Residue by residue: a minibinder against a response regulator

The target is a response regulator; the sequence shown may be one domain of it.

Target sequence: MGRRILVIEDHADNLDLMVYLLGAFGYRVSTARNGREGLDCAARERPDVIICDIQMPVMDGYQVIHELKHNPDLAAIPVIAVTAFAMPGDRQKVMAAGFDGCFTKPIDAETFVQQMREFIPQGPQTGTQSGSHTDTGCEESGHDTDS

Starting minibinder, the first baseline: QSHFREAFLRQLRQFEFVLRPLSRGSFERLDPEAQRLLREIVRQVSSSDGEELVRVGEELVEKFARALARVDPLAARVFRILFRQAKEALDQ

Predicted complex (target, then binder):
Amino acid sequence: MGRRILVIEDHADNLDLMVYLLGAFGYRVSTARNGREGLDCAARERPDVIICDIQMPVMDGYQVIHELKHNPDLAAIPVIAVTAFAMPGDRQKVMAAGFDGCFTKPIDAETFVQQMREFIPQGPQTGTQSGSHTDTGCEESGHDTDS
Amino acid sequence: QSHFREAFLRQLRQFEFVLRPLSRGSFERLDPEAQRLLREIVRQVSSSDGEELVRVGEELVEKFARALARVDPLAARVFRILFRQAKEALDQ
């Protein structure tokens, strides 16, 4: 049983890398290119986990986590931040905002996979194939599409 | 020189790590020329030095990425990202 992960990230390179890695290791992935799109996707698809970049235009990750935690239907979904930890105390600020963990930038392929297993437990790993790279949800062009 | 080689080899191992799930599908679907390009990239990284390694790596990486893109566009973009990260590790 593969977990469904929503990735909210406005930078194409980071998004591509995370989508590829998550898909290659058995997660089903939907994407959003900004915080508003991410909230709409979360409400529609009810993912098992959300990975959310903090630094985004229009609606940043702090606004996203605030909206999620104040929506009873979504408040229980674990949310993992993606951040560069630019200033002292950034980790404490992230955790105080209600994030359940964080990935650091730049994304390193091997350590990202290891960290996923610590933050985003997967059910029994039967067989070598959880098949799908990505879900057709919000992935394609970062738009809110159901293809 | 040796910094670039180590950084690139590390990124290539990471790429091999993430290619492992694809090897049963996308990699085997690559035409023989694309498979030869990947082997040549590995060989050049192992044997070339200095600025020649950077120049040759860029040409081969782009040729391979184009071939990979015909079967797996996302993997091709990731391959380019990993190579760029290796180059940036030398630009410290």

Every structure and every verdict below is computed, and no affinity has been measured.

The first mutant carries p.Pro21Val. In the baseline, Pro21 sits on the binder's helix 1 and packs against the target's Ala24. The mutant is far superior by the score, so Val21 is carried forward into a new baseline. Val21 packs on the target's Tyr20 and Phe25 instead, while the binder's Phe17 loses its contact with Phe25 as the pose shifts. A likely reason is that valine offers a compact hydrophobic surface to two aromatic residues.

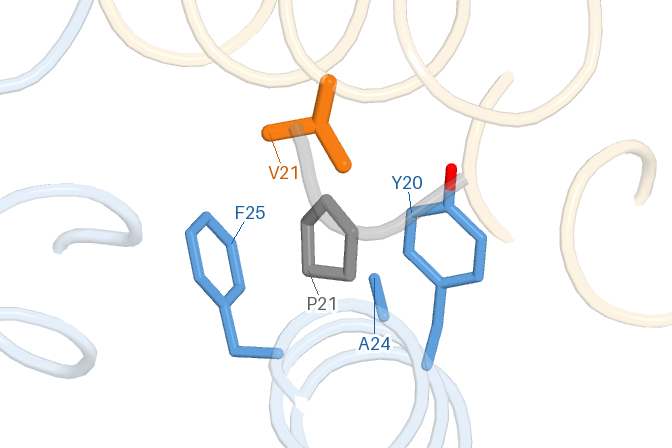
Close-up of p.Pro21Val, with the old side chain gray, the new one orange and the target's Tyr20, Ala24 and Phe25 blue; the old binder is laid onto the new pose. Here and below, any dashes link polar atoms that lie close in one sampled model; some don't hold up in repeat predictions, and the text doesn't count them.

Next comes p.Gln14Asp + p.Val21Tyr + p.Leu22Ser, all on helix 1. In the baseline, Gln14's side chain hydrogen-bonds to the backbone of the target's Ile107 and Ala109 and packs on Asp108. Val21 covers Tyr20 and Phe25, and Leu22 also packs on Tyr20. The modelled interface deteriorates severely, and the baseline stands. The prediction no longer places the binder reliably, so there are no new contacts to read. Asp14 would bring a negative charge close to the target's Asp108, and Ser22 would give up hydrophobic surface; either could contribute, but the three substitutions are not separated.

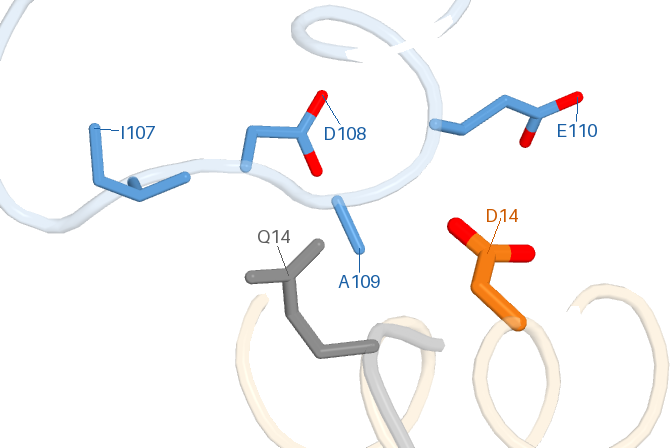
Close-up of p.Gln14Asp, with the target's Ile107, Asp108, Ala109 and Glu110; the mutant is laid onto the earlier design's pose.

The next mutant combines p.Val21Phe + p.Ser26His + p.Asp91Gln. Only Val21 has steady contacts beforehand, with the target's Tyr20 and Phe25; Ser26, on helix 1, and Asp91, on helix 4, have none. Predicted affinity falls sharply, and Val21 stays in the baseline. Again the model gives no trustworthy placement. Phenylalanine is bulkier than valine and may not fit the space at position 21, though the other two changes cannot be ruled out as contributors.

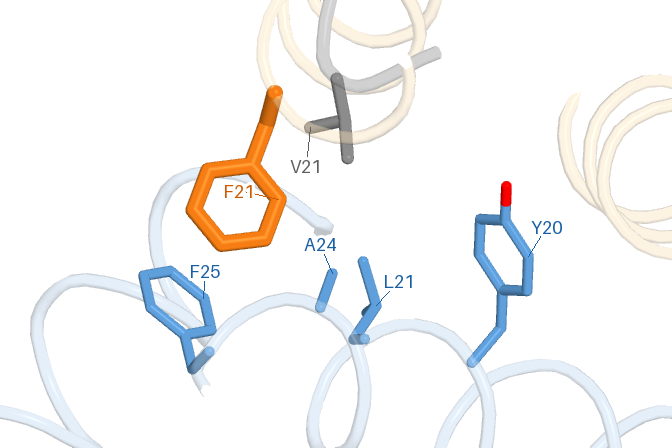
Close-up of p.Val21Phe, with the target's Tyr20, Leu21, Ala24 and Phe25.

p.Gln14Asn is tried alone. As before, Gln14 hydrogen-bonds to the backbone of Ile107 and Ala109 in the target and packs on Asp108. Shortening this side chain is predicted to weaken binding greatly, and the baseline keeps glutamine. Asn14 still makes both hydrogen bonds, but the packing on Asp108 is gone, and elsewhere Phe17 loses its contact with the target's Val113. The smaller side chain may cover less of the target, yet these modest losses hardly explain so large a drop.

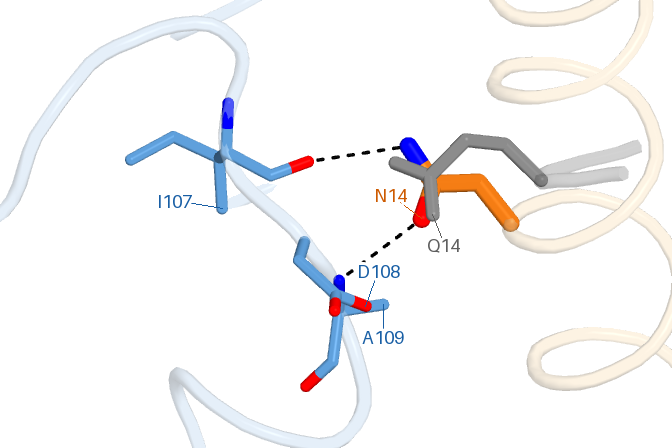
Close-up of p.Gln14Asn, with the target's Ile107, Asp108 and Ala109; the old binder is laid onto the new pose.

p.Arg24Met + p.Leu60Met follows. Arg24 lies on helix 1 and Leu60 on helix 3, and neither has a lasting contact with the target. This pair is predicted to strengthen binding, and both methionines join the baseline. Met24 makes only a marginal approach to the target's Phe25, and Met60 still touches nothing. Swapping a charged side chain for a hydrophobic one near an aromatic ring may help, but the contacts account for little of the gain, and the two substitutions are not told apart.

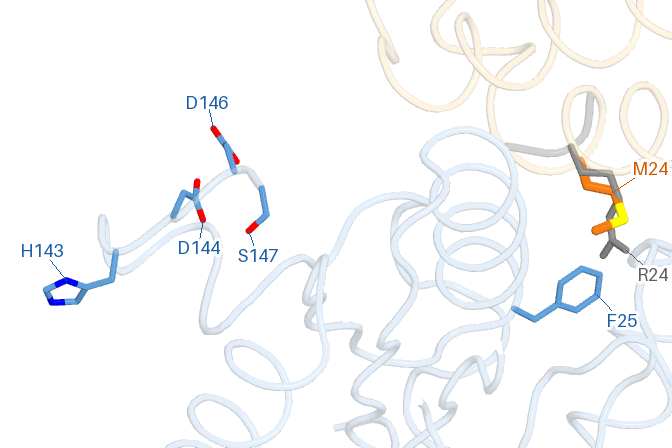
Close-up of p.Arg24Met, with the target's Phe25, His143, Asp144, Asp146 and Ser147.

Another triple is p.Arg29Gln + p.Ala75Phe + p.Val78Tyr. Arg29, on helix 1, has no steady partner. On helix 4, Ala75 packs on the target's Tyr20, and Val78 packs on Asp16, Leu17 and Tyr20. By the score the mutant is far inferior, so all three substitutions are dropped. No dependable pose comes out of the modelling. Two large aromatic side chains replace small ones where the helix already lies against the target, and crowding is a plausible cause, although neither is tested alone.

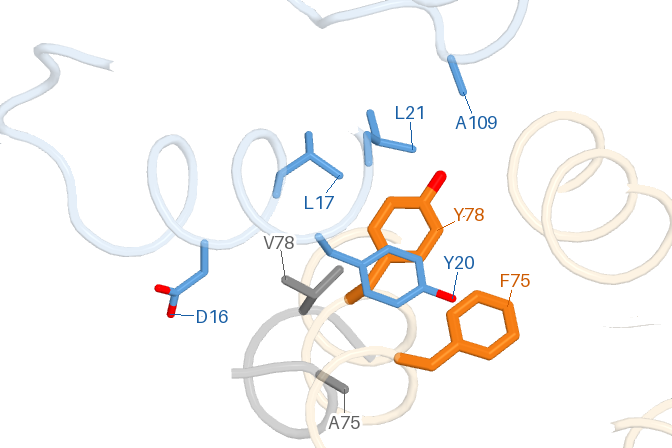
Close-up of p.Val78Tyr and p.Ala75Phe, with the target's Asp16, Leu17, Tyr20, Leu21 and Ala109.

p.His3Pro changes a residue near the start of helix 1 that makes no steady contact with the target. Predicted binding stays about where it was, and the baseline keeps His3. Pro3 does not reach the target either, which fits the lack of effect.

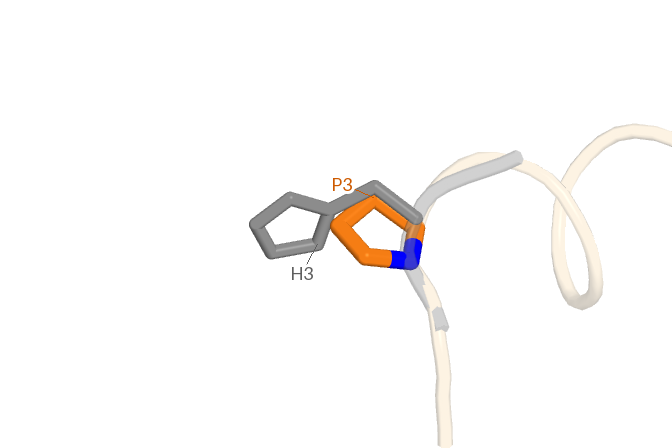
Close-up of p.His3Pro; no target residue is close enough to be drawn.

The next mutant is p.Arg29Glu + p.Leu74Gln + p.Ile81Tyr. Arg29 again has no steady contact. Leu74, on helix 4, packs on the target's Asp16, Val19 and Tyr20, and Ile81, further along that helix, packs on Asp13. The combination is predicted to diminish binding, and the baseline is unchanged. Gln74 keeps Val19 and Tyr20 but loses Asp16, Tyr81 still packs on Asp13, and Glu29 remains without a partner. A polar side chain is probably a poorer match than leucine for Val19 and Tyr20, but the drop belongs to the three changes together.

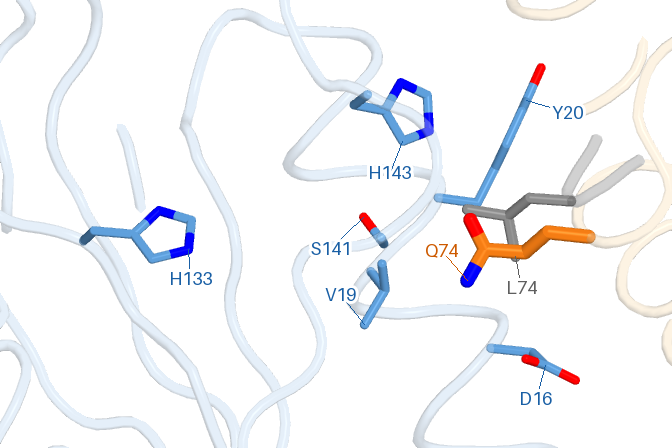
Close-up of p.Leu74Gln, with the target's Asp16, Val19, Tyr20, His133, Ser141 and His143.

Position 14 returns in p.Gln14Asn + p.Leu22Ile + p.Gln85Trp. In the current baseline, Gln14 packs on the target's Asp108 and hydrogen-bonds to the backbone of Ala109, Leu22 packs on Tyr20, and Gln85, on helix 4, has no lasting contact. This time the modelled interface improves, and all three substitutions are carried forward. Asn14 hydrogen-bonds to the backbone of both Ile107 and Ala109, Ile22 keeps Tyr20, and Trp85 packs on the target's Leu17, which the binder's Leu82 now contacts too. The added hydrophobic surface around Leu17 is a reasonable explanation, but the trio is only seen together. Asn14 alone did badly in an earlier baseline, so its effect appears to depend on its surroundings.

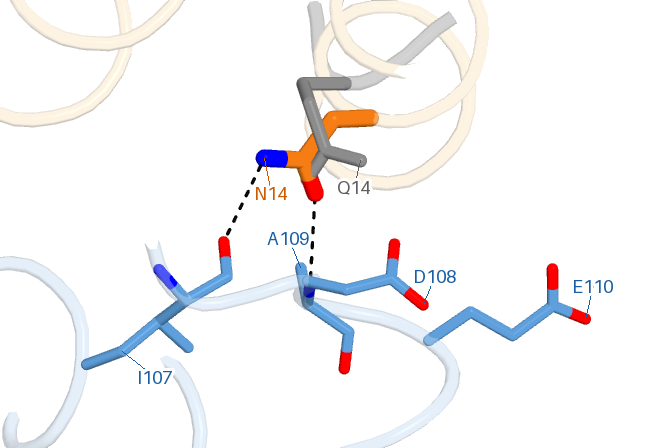
Close-up of p.Gln14Asn, with the target's Ile107, Asp108, Ala109 and Glu110.

p.Phe17His tests the middle of helix 1, where Phe17 packs on the target's Ala109, Glu110 and Val113. This single substitution is predicted to weaken binding drastically, so phenylalanine stays. The model cannot settle the mutant on the target with any confidence. Histidine is aromatic too, but smaller and more polar, and probably replaces the hydrophobic contact with Ala109 and Val113 poorly.

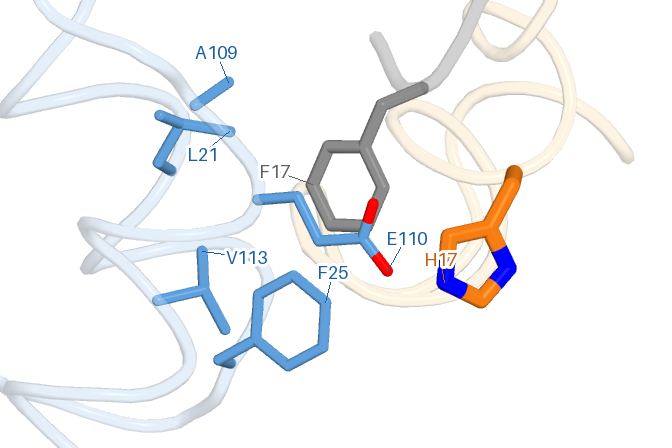
Close-up of p.Phe17His, with the target's Leu21, Phe25, Ala109, Glu110 and Val113; the mutant is laid onto the earlier design's pose.

p.Ile81Leu swaps one hydrophobic side chain for another at a position that packs on the target's Asp13. The score barely distinguishes the mutant from the baseline, which retains Ile81. Leu81 packs on Asp13 just as isoleucine does, as might be expected from two side chains so alike in size and polarity.

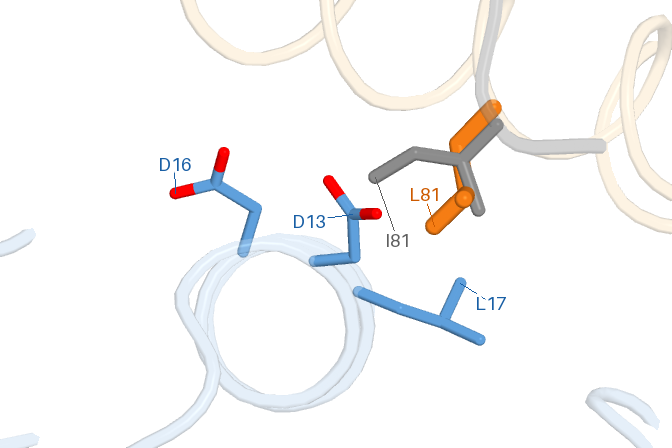
Close-up of p.Ile81Leu, with the target's Asp13, Asp16 and Leu17.

In p.Phe17Trp + p.Leu74Val, both residues begin with several contacts: Phe17 with the target's Ala109, Glu110 and Val113, and Leu74 with Asp16, Val19 and Tyr20. The double mutant is inferior by the score, and neither substitution is kept. Trp17 holds all three of its contacts and adds Phe25, whereas Val74 retains only Tyr20. The shorter side chain at 74 may therefore be the weak point, but the pair leaves open whether tryptophan also costs something.

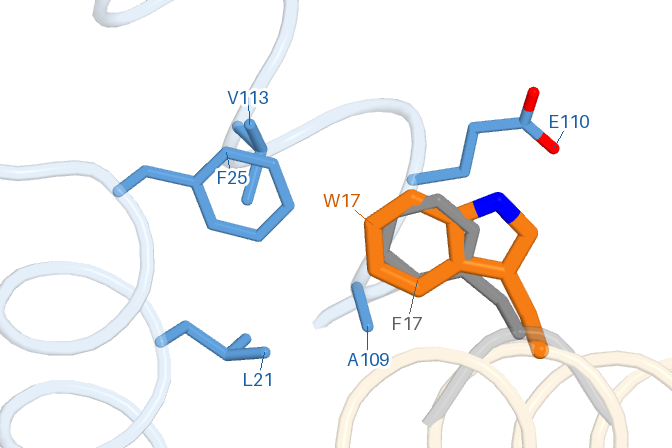
Close-up of p.Phe17Trp, with the target's Leu21, Phe25, Ala109, Glu110 and Val113.

p.Gln11Arg + p.Ile22Leu + p.Arg77Asn touches two helices. On helix 1, Gln11 just grazes the target's Pro106 and Ile22 packs on Tyr20; on helix 4, Arg77 forms a salt bridge with Asp16. Predicted affinity falls, and the baseline is retained. Arg11 now packs on Pro106, Leu22 still packs on Tyr20, and Phe17 gains Phe25, but Asn77 has only a hydrogen bond to Asp16. Losing a positive charge opposite an aspartate is the likeliest cost, though it is not isolated here.

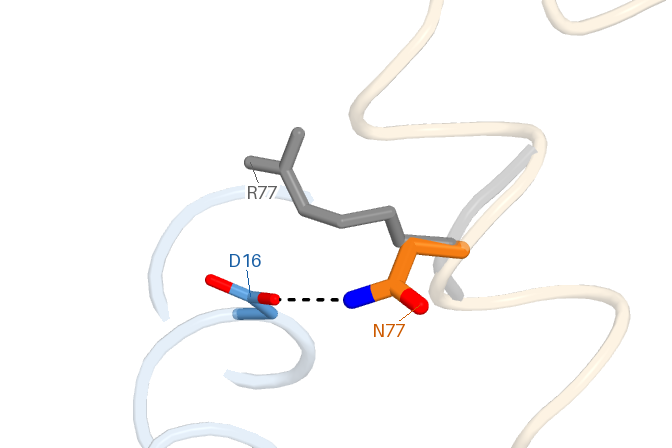
Close-up of p.Arg77Asn, with the target's Asp16.

With p.Asp72Glu + p.Arg84Lys, charge is conserved at both positions. Asp72, in a loop, comes only marginally near the target's Tyr20, while Arg84, on helix 4, forms a salt bridge with Asp13. The mutant scores level with the baseline, which is left as it is. Glu72 has the same slight contact, and Lys84 maintains the salt bridge. Keeping the positive charge seems to be enough at 84.

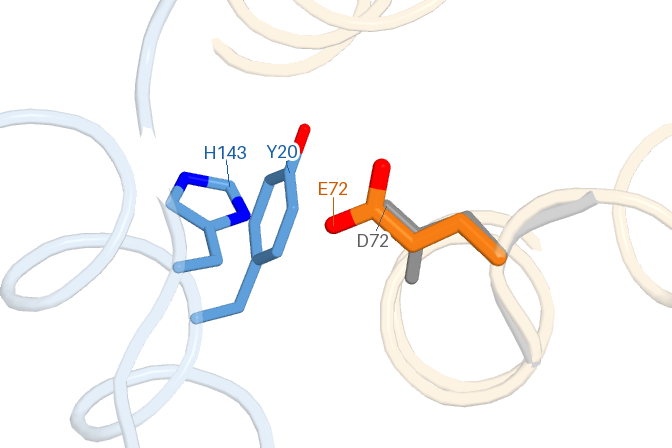
Close-up of p.Asp72Glu, with the target's Tyr20 and His143; the old binder is laid onto the new pose.

p.Gln11Ala + p.Phe17Lys + p.Leu74Phe changes three positions met before. Gln11 has its faint contact with the target's Pro106, Phe17 packs on Ala109, Glu110 and Val113, and Leu74 packs on Asp16, Val19 and Tyr20. The modelled interface deteriorates badly, and the baseline holds. The binder's placement becomes unreliable. A charged lysine is a poor substitute for phenylalanine beside Ala109 and Val113, which may be part of the cause, but the other two changes are also present.

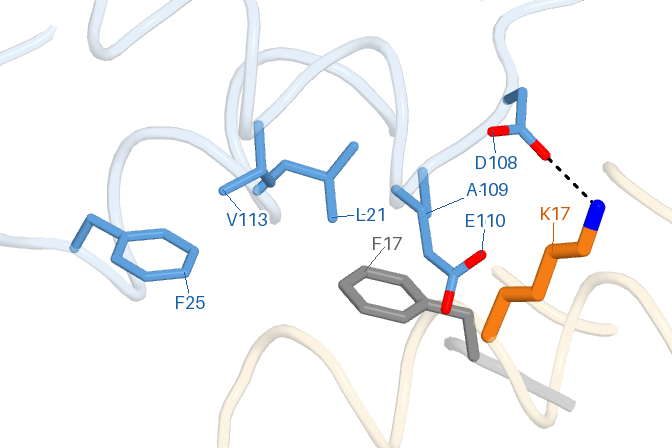
Close-up of p.Phe17Lys, with the target's Leu21, Phe25, Asp108, Ala109, Glu110 and Val113.

p.Val21Ala + p.Phe79Ala trims two side chains. Val21 packs on the target's Tyr20 and Phe25, while Phe79, on helix 4, has no steady contact. Predicted binding is essentially unchanged, and Val21 and Phe79 remain in the baseline. Ala21 still reaches Tyr20 and Phe25, and Ala79 touches nothing. The pose shifts: Phe17 gains Leu21 and Phe25, Val18 packs on Tyr20, and Ile22 loses Tyr20. These exchanges may offset one another.

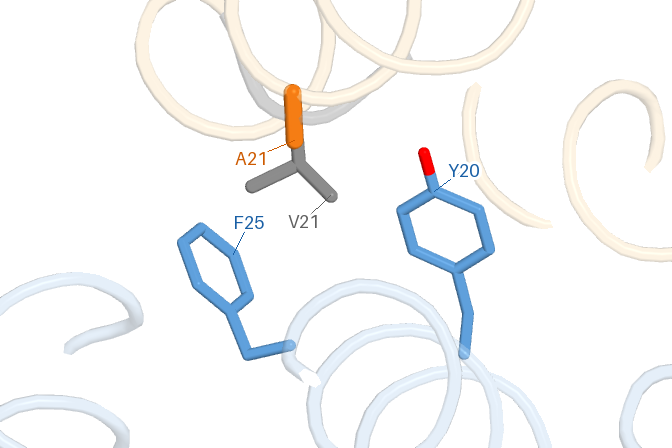
Close-up of p.Val21Ala, with the target's Tyr20 and Phe25; the old binder is laid onto the new pose.

The overall best is the baseline that gained Asn14, Ile22 and Trp85, which also carries Val21, Met24 and Met60. It is far superior to the starting design by the score, and its predicted interface is a confident one.

Final minibinder sequence: QSHFREAFLRQLRNFEFVLRVISMGSFERLDPEAQRLLREIVRQVSSSDGEELVRVGEEMVEKFARALARVDPLAARVFRILFRWAKEALDQ

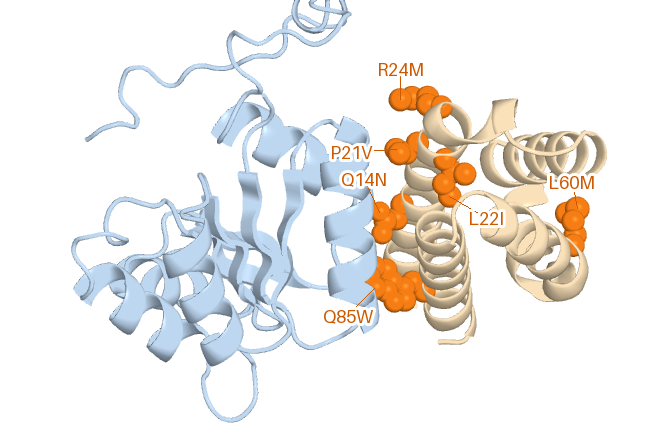
The whole final complex, with the target pale blue, the binder pale orange and the side chains that differ from the start shown as orange spheres.

What the predictions favor for this target is a hydrophobic strip flanked by positive charge. On helix 1, position 17 wants phenylalanine against Ala109 and Val113; histidine alone is very costly, and lysine fails in company. Position 21 favors a small hydrophobic side chain facing Tyr20 and Phe25: valine clearly beats proline, alanine looks equivalent, and the mutants with tyrosine or phenylalanine there do badly. Position 22 suits leucine or isoleucine. Position 14 needs a neutral side chain that can hydrogen-bond to the backbone of Ile107 and Ala109, but the choice between glutamine and asparagine depends on the rest of the design.

On helix 4, leucine at 74 is the safest choice, since every mutant that replaces it scores worse, always with other changes present. Small residues at 75 and 78 lie close to Tyr20, and large aromatics there are best avoided. Position 81 accepts isoleucine or leucine against Asp13, and tryptophan at 85 probably helps by covering Leu17. Positive charge belongs at 77, facing Asp16, and at 84, facing Asp13, where arginine and lysine seem interchangeable. Extra negative charge near Asp108, and polar groups in the hydrophobic strip, are the main things to avoid.